# A nanobody at the surface of a DUF6303 family protein

The starting design is a 125-residue nanobody that sits against the strands and neighboring loops of its target, a DUF6303 family protein or possibly one domain of it. All structures and binding effects here are computed, and none has been tested experimentally.

Target: MTTYRVVLAQGPRGNWRLFVALPGRVADWPTEEFAGTAIPSVSARAAALGRLGYRLAAGAFWGWDEDSDTAGGVILLAGAEVQPA

Starting nanobody: QVQLVESGGGSVQAGGSLRLSCAASGNTYLIEKMGWFRQGPGKEREGVASIRIYDGSTYYTDSVKGRFTISQDNAKNTIYLQMNSLKPEDTAMYFCAGRDYRLIGRGYLKQFDYWGRGTQVTVSS

In silico complex, binder last:
Amino acid sequence: MTTYRVVLAQGPRGNWRLFVALPGRVADWPTEEFAGTAIPSVSARAAALGRLGYRLAAGAFWGWDEDSDTAGGVILLAGAEVQPA
Amino acid sequence: QVQLVESGGGSVQAGGSLRLSCAASGNTYLIEKMGWFRQGPGKEREGVASIRIYDGSTYYTDSVKGRFTISQDNAKNTIYLQMNSLKPEDTAMYFCAGRDYRLIGRGYLKQFDYWGRGTQVTVSS
Repeated sequence: MTTYRVVLAQGPRGNWRLFVALPGRVADWPTEEFAGTAIPSVSARAAALGRLGYRLAAGAFWGWDEDSDTAGGVILLAGAEVQPA
Repeated sequence: QVQLVESGGGSVQAGGSLRLSCAASGNTYLIEKMGWFRQGPGKEREGVASIRIYDGSTYYTDSVKGRFTISQDNAKNTIYLQMNSLKPEDTAMYFCAGRDYRLIGRGYLKQFDYWGRGTQVTVSS
């Protein structure tokens, strides 16, 4: 079964976006935005993936990393394996 | 899977400008972030600037802030580095680098996975 990567990324205003990286243009990637600045729960991420037509692959889990923004602050990112639902 | 090719290097007098380009080819959808690194003679390679492809967020090392601008043209899978007010200290081999989406959440995020061969920038006084 083909799997892809879902990314949950913190935006510049602290908002959260979830997208599935696919072959093709970044602008065409399935994407969901979350209200507020709180980290979306695992169930909220799963619901967003379902609306995009995806689900976590069997045994998949979310892993976290950090990066920097232009103001020197911390940007949080997470990734997981997904497959078409 | 991804090849990065730099261009636009050269020689310039202090105060001058250069624009570097880095074209990505192959499985370019894998690239989460692209950036520029440089290595001067006898020095370690250092980060210069980077851009997150997804949302255009940028980062600059302190020594180039206000002088260098990184940008992207996603239709051409290309990033640029506009270098203004160049100083002799900016003399270095400049490398383009890319980070793979598949590594997010796997503990490799601070590494770049794809590297170009570099383009020389020389700034004379």

Numbering is sequential along each chain. The binder's CDR3 loop forms backbone hydrogen bonds from I104 to target R5 and from G105 to target D65. Binder Y29, Y54 and Y101 cover largely hydrophobic surface, while binder K33 and R99 form salt bridges with target D67.

Each variant is compared with the parent, the best design so far. Changed residues always belong to the binder, and the partners named for them belong to the target.

## CDR3 and CDR2 along the strands

Problem: Y101 rests on target V7, F19, A21 and W29. What does Y101→L do?

Solution: It gives a predicted gain and becomes the parent. Leucine keeps A21 and W29 and reaches R5, while binder Y29, S57 and R106 pick up contacts. A compact hydrophobic side chain may let the surrounding loops settle better.

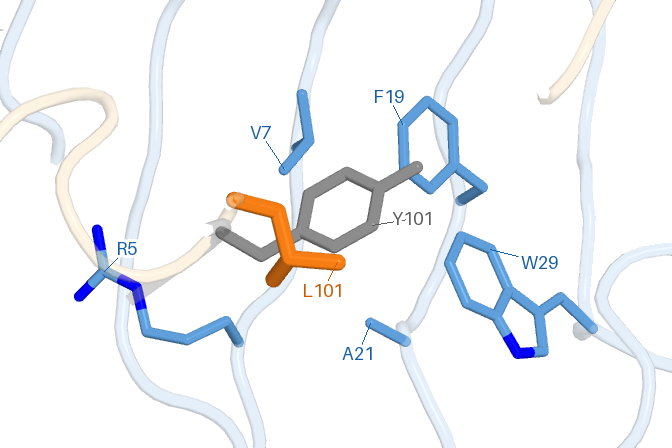
Y101→L beside target R5, V7, F19, A21 and W29, with the old side chain gray, the new one orange and the target's residues blue. Dashes in these pictures mark polar contacts in a single prediction; the text counts only contacts that most of the models share.

Problem: R102 only grazes target R5. How does R102→Y compare?

Solution: It scores level with the parent and is not kept. Tyrosine lies against R5 and removes a like charge, but binder Y59 loses target D69, so the effects may cancel.

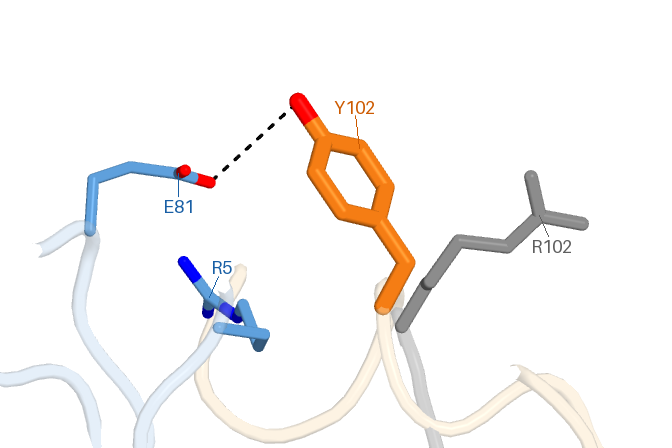
R102→Y with target R5 and E81.

Problem: D55 skims target P12 and R17, Y59 touches D69, and L101 meets R5, A21 and W29. What follows from D55→W, Y59→N and L101→F?

Solution: The prediction hardly moves, and the parent stays. Tryptophan spreads over target A9 through P12, N15 and R17, asparagine keeps D69, and phenylalanine trades R5 for V7. The added contact brings no net benefit in this combination.

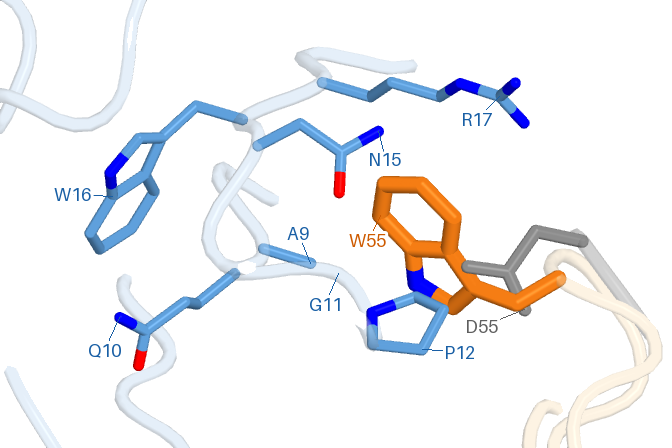
D55→W with target A9 through P12, N15, W16 and R17.

Problem: G105 hydrogen-bonds to target D65 through its backbone. What is the effect of G105→Q?

Solution: The predicted loss is large, and the change is dropped. The model no longer places the binder reliably. Glycine probably allows a close backbone approach that leaves little room for a long side chain.

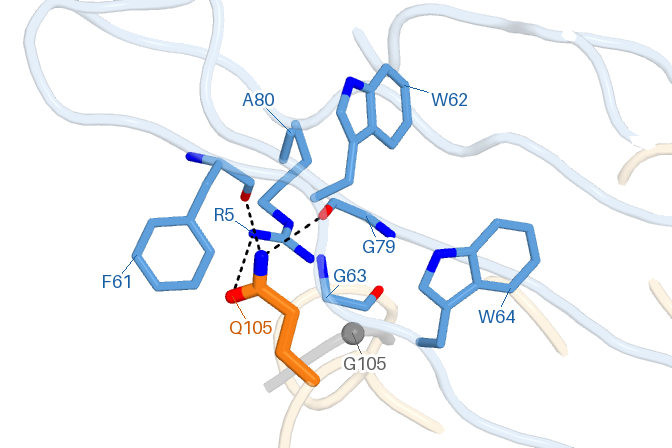
G105→Q with target R5, F61 through W64, G79 and A80.

## The hydrophobic patches and their edges

Problem: Y29, in CDR1, lies against target L22, P23 and W29. How does Y29→R fare?

Solution: It comes out behind in the prediction and is set aside. Arginine only brushes those residues and G24. A flexible, charged side chain probably covers this nonpolar patch less well than a ring.

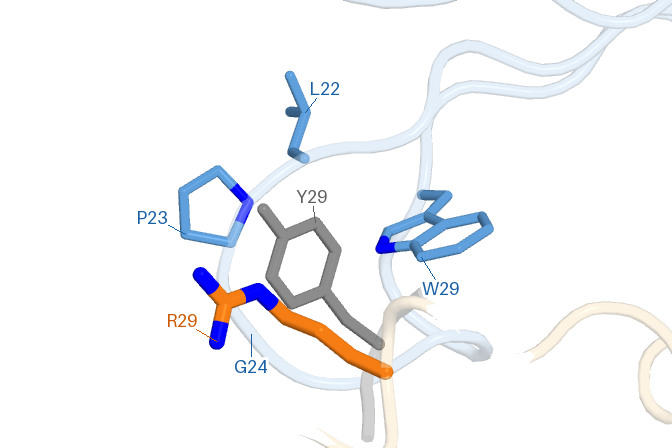
Y29→R with target L22, P23, G24 and W29.

Problem: Y54 contacts target F19 and V26. I104 bonds to R5 through its backbone and nestles against V7, L77 and A78. What happens with Y54→K and I104→V?

Solution: The pair is expected to hurt and is discarded. Lysine keeps its partners and adds hydrogen bonds to T31 and the V26 backbone, while valine retains isoleucine's contacts. Binder Y59 and R106 lose contacts. Either the missing ring or the smaller hydrophobic side chain could be responsible.

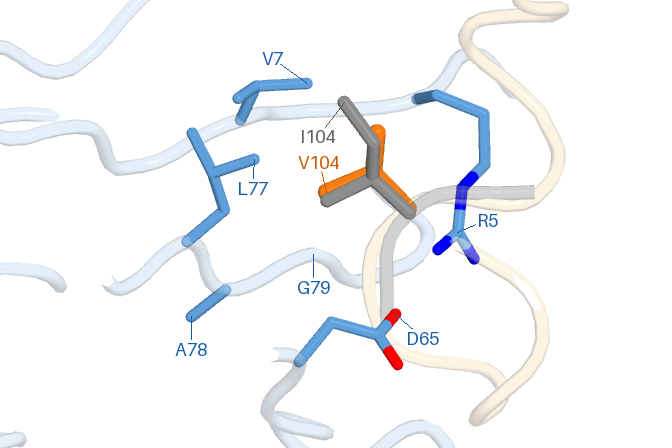
I104→V with target R5, V7, D65 and L77 through G79.

Problem: R106 forms a salt bridge with target E81 but also lies against the positive R5. Does R106→Q matter?

Solution: The prediction is essentially unchanged, so arginine stays. Glutamine keeps the R5 contact without the salt bridge. Removing an attraction and a repulsion together may roughly balance.

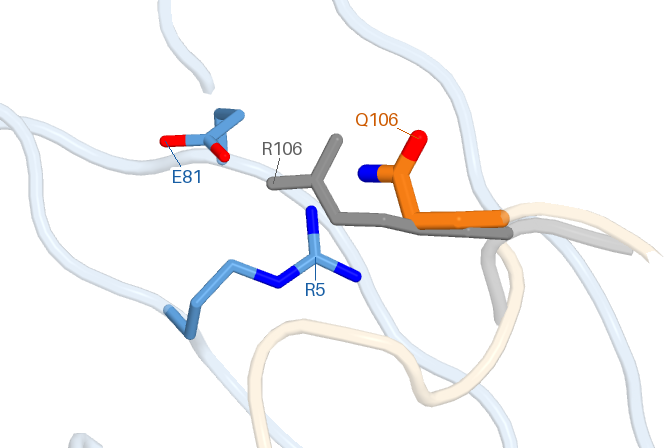
R106→Q with target R5 and E81.

Problem: Y29 covers target L22, P23 and W29, Y54 meets F19 and V26, and G105 bonds to D65. What do Y29→W, Y54→F and G105→S do together?

Solution: This variant scores below the parent and is dropped. The new tryptophan and binder L101 both lose target W29, which phenylalanine gains along with R17. Serine keeps the D65 bond and presses against G63 and W64. Crowding there is plausible, but no change is isolated.

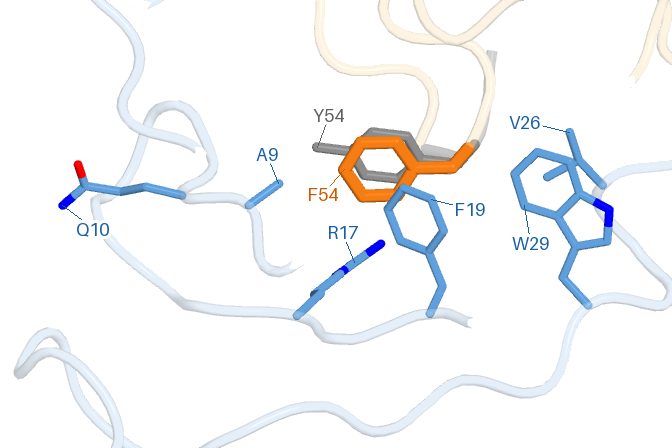
Y54→F with target A9, Q10, R17, F19, V26 and W29.

Problem: Y54 sits on target F19 and V26, and Y108 has only a glancing contact with D65. What about Y54→F with Y108→F?

Solution: The predicted result is a tie, and the parent remains. F54 extends to target R17, W29 and T31, while F108 stays marginal. Neither hydroxyl appears essential, which suggests that the previous loss arose at position 29 or 105.

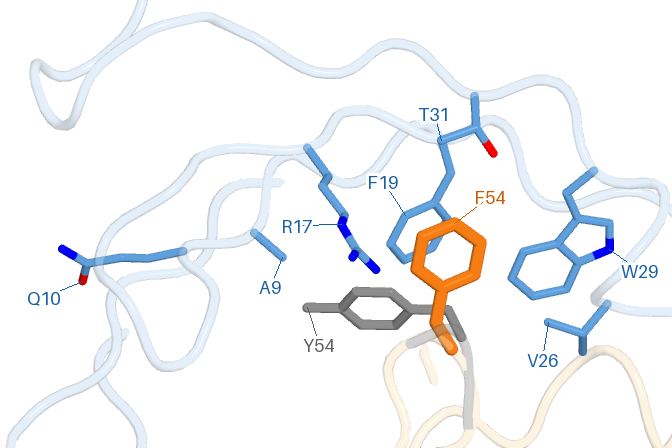
Y54→F with target A9, Q10, R17, F19, V26, W29 and T31.

Problem: I104 bonds to target R5 and fits against V7, L77 and A78. How does its isomer compare in I104→L?

Solution: A predicted loss leaves isoleucine in place. Leucine keeps R5 and V7 but loses L77 and A78, and binder Y29, S57 and Y59 also shed contacts. Branching next to the backbone may suit this site, since valine preserved the local contacts, although its variant also fell behind.

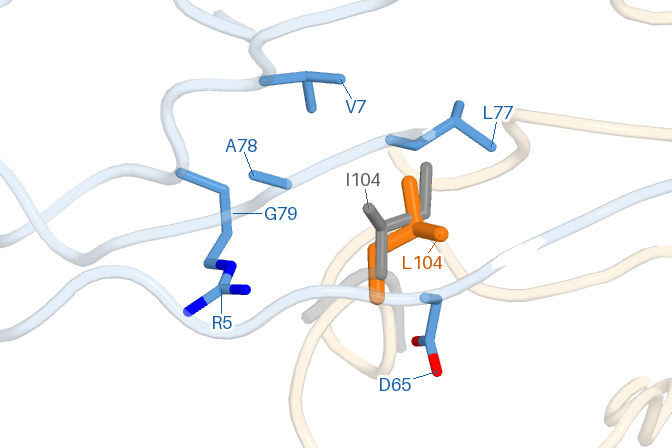
I104→L with target R5, V7, D65 and L77 through G79.

Problem: Y29 lies on target L22, P23 and W29, Y54 on F19 and V26, and G105 bonds to D65. What results from Y29→I, Y54→M and G105→L?

Solution: The variant scores far below the parent and is rejected. No dependable binding arrangement emerges. Bulk at 105 is a likely cause, given the glutamine result, though losing the aromatic rings may contribute.

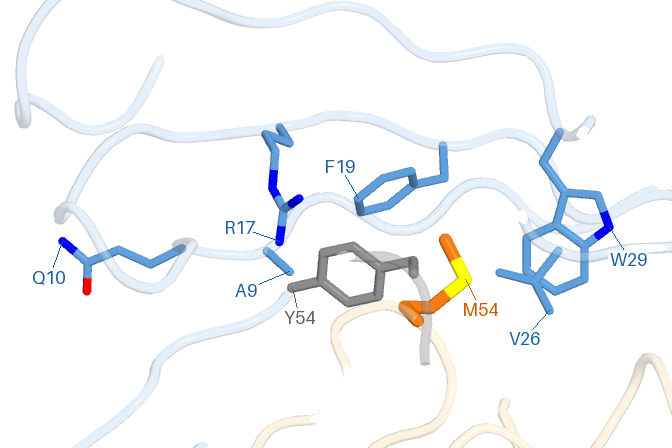
Y54→M with target A9, Q10, R17, F19, V26 and W29.

## The flanks of CDR3 and the acidic stretch

Problem: D100 and K110 have no lasting target contact, and L103 just brushes D65. What do D100→S, L103→N and K110→R change?

Solution: They make no clear predicted difference and are not kept. S100 and R110 still lack steady partners and N103 remains marginal, so these side chains probably contribute little directly.

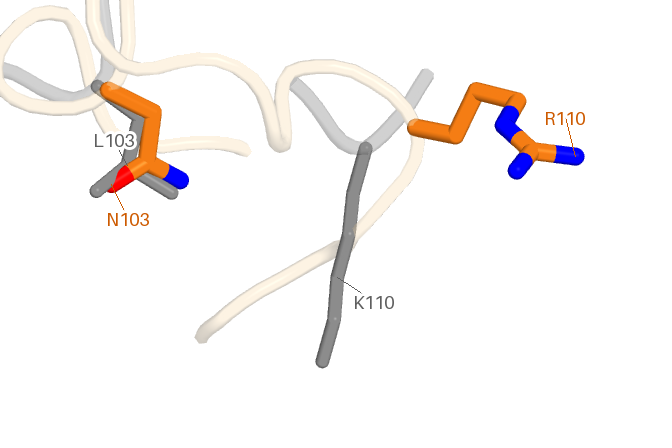
L103→N and K110→R, with no target residue close enough to draw.

Problem: Neither K110 nor F112 holds steadily to the target. What comes of K110→G with F112→Y?

Solution: The pair comes out ahead in the prediction and becomes the parent. G110 has no steady partner, and Y112 only grazes target D69. These contacts do not explain the gain, which may involve loop shape.

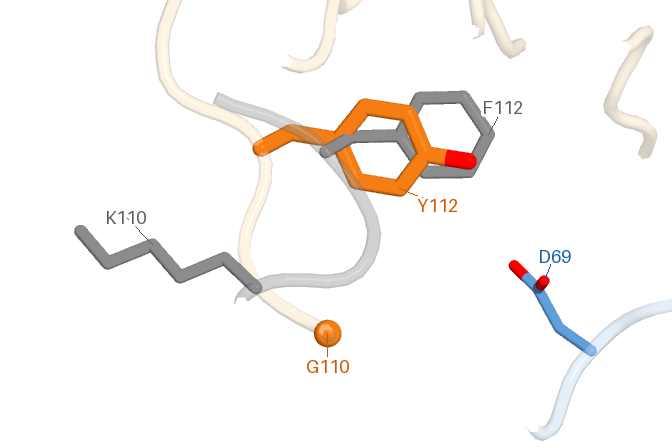
K110→G and F112→Y with target D69.

Problem: E32 and I53 have no persistent contacts in this parent, and R102 rests against target R5. How do E32→A, I53→L and R102→Y fare?

Solution: Together they are expected to help, and all are carried forward. Y102 lies along target R5, bonds to it through its backbone and hydrogen-bonds to E81. A32 has no steady partner, and L53 skims V26. Binder R99 moves from target D67 to D65 and the E66 backbone, while binder I104 loses V7 and A78.

Removing E32, which starts out near the like-charged target D67, may reduce repulsion. R102→Y alone made no difference in an earlier parent, so credit cannot go to any one change.

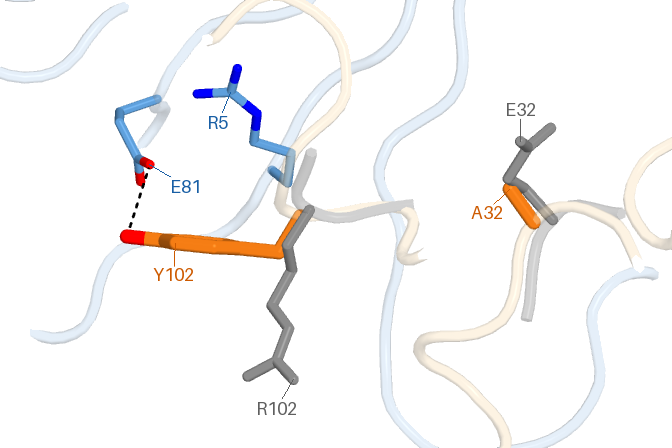
R102→Y and E32→A with target R5 and E81.

Problem: In this parent, G110 makes a backbone hydrogen bond to target D65. What does G110→L do?

Solution: It scores above the parent and replaces it. Leucine has no steady target contact, but new hydrogen bonds link binder S50 and R52 to target D69, and binder Q111 to the E66 backbone. The benefit is probably indirect, through a shift in the loop or the whole binder.

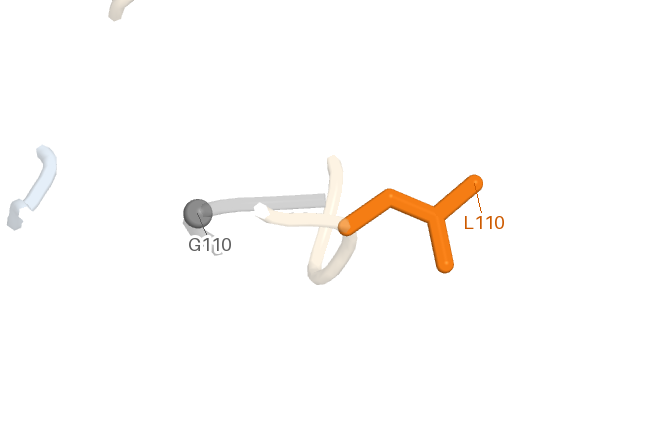
G110→L with the old binder laid onto the new pose and no target residue close enough to draw.

Problem: Y108 has no steady partner, while Q111 bonds to the backbones of target E66 and S68 and lies against D67 and S68. What follows from Y108→F and Q111→A?

Solution: The result is a predicted loss, so the parent stays. Neither new residue holds to the target. Losing glutamine's hydrogen bonds is the likelier cause, since Y108→F appeared earlier in a neutral pair.

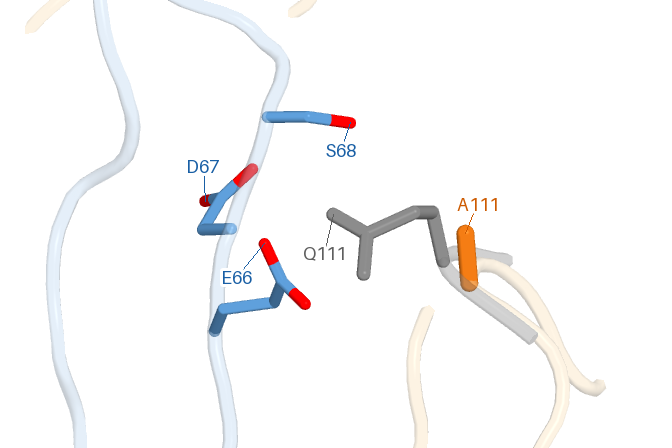
Q111→A with target E66, D67 and S68.

## The whole interface

The best design carries E32→A, I53→L, Y101→L, R102→Y, K110→L (by way of glycine) and F112→Y. It scores far above the start, and its interface is modeled with confidence.

Final nanobody: QVQLVESGGGSVQAGGSLRLSCAASGNTYLIAKMGWFRQGPGKEREGVASIRLYDGSTYYTDSVKGRFTISQDNAKNTIYLQMNSLKPEDTAMYFCAGRDLYLIGRGYLLQYDYWGRGTQVTVSS

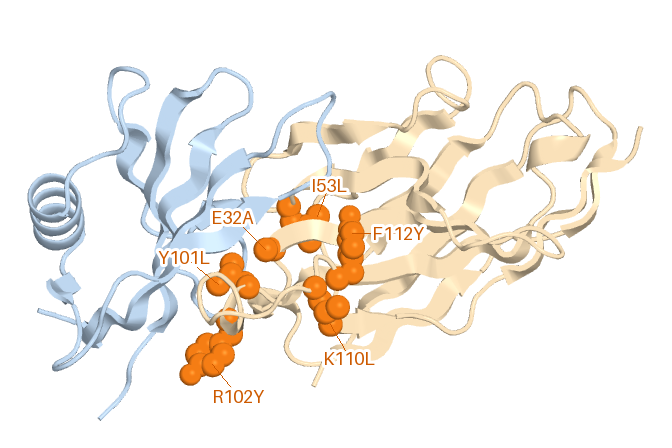
The final complex, with the target pale blue, the binder pale orange and the side chains that differ from the start as orange spheres.

Along the target's strands, the predictions favor backbone hydrogen bonds from binder Y102 and I104 to target R5, and from binder G105 to target D65. Isoleucine suits 104 and glycine suits 105. Hydrophobic coverage comes from binder L101 over target V7, F19, A21 and W29, binder Y29 on target L22 and P23, and an aromatic ring at binder 54 on target F19.

Around the acidic stretch from target D65 to D69, the predictions favor positive partners at binder K33, R52 and R99, with hydrogen bonding from binder S50, Q111 and Y112. Leucine at binder 110 is expected to help without a steady contact of its own.

The changes to avoid, by these predictions, are a bulky side chain at binder 105 above all, arginine at 29, leucine at 104 and probably alanine at 111.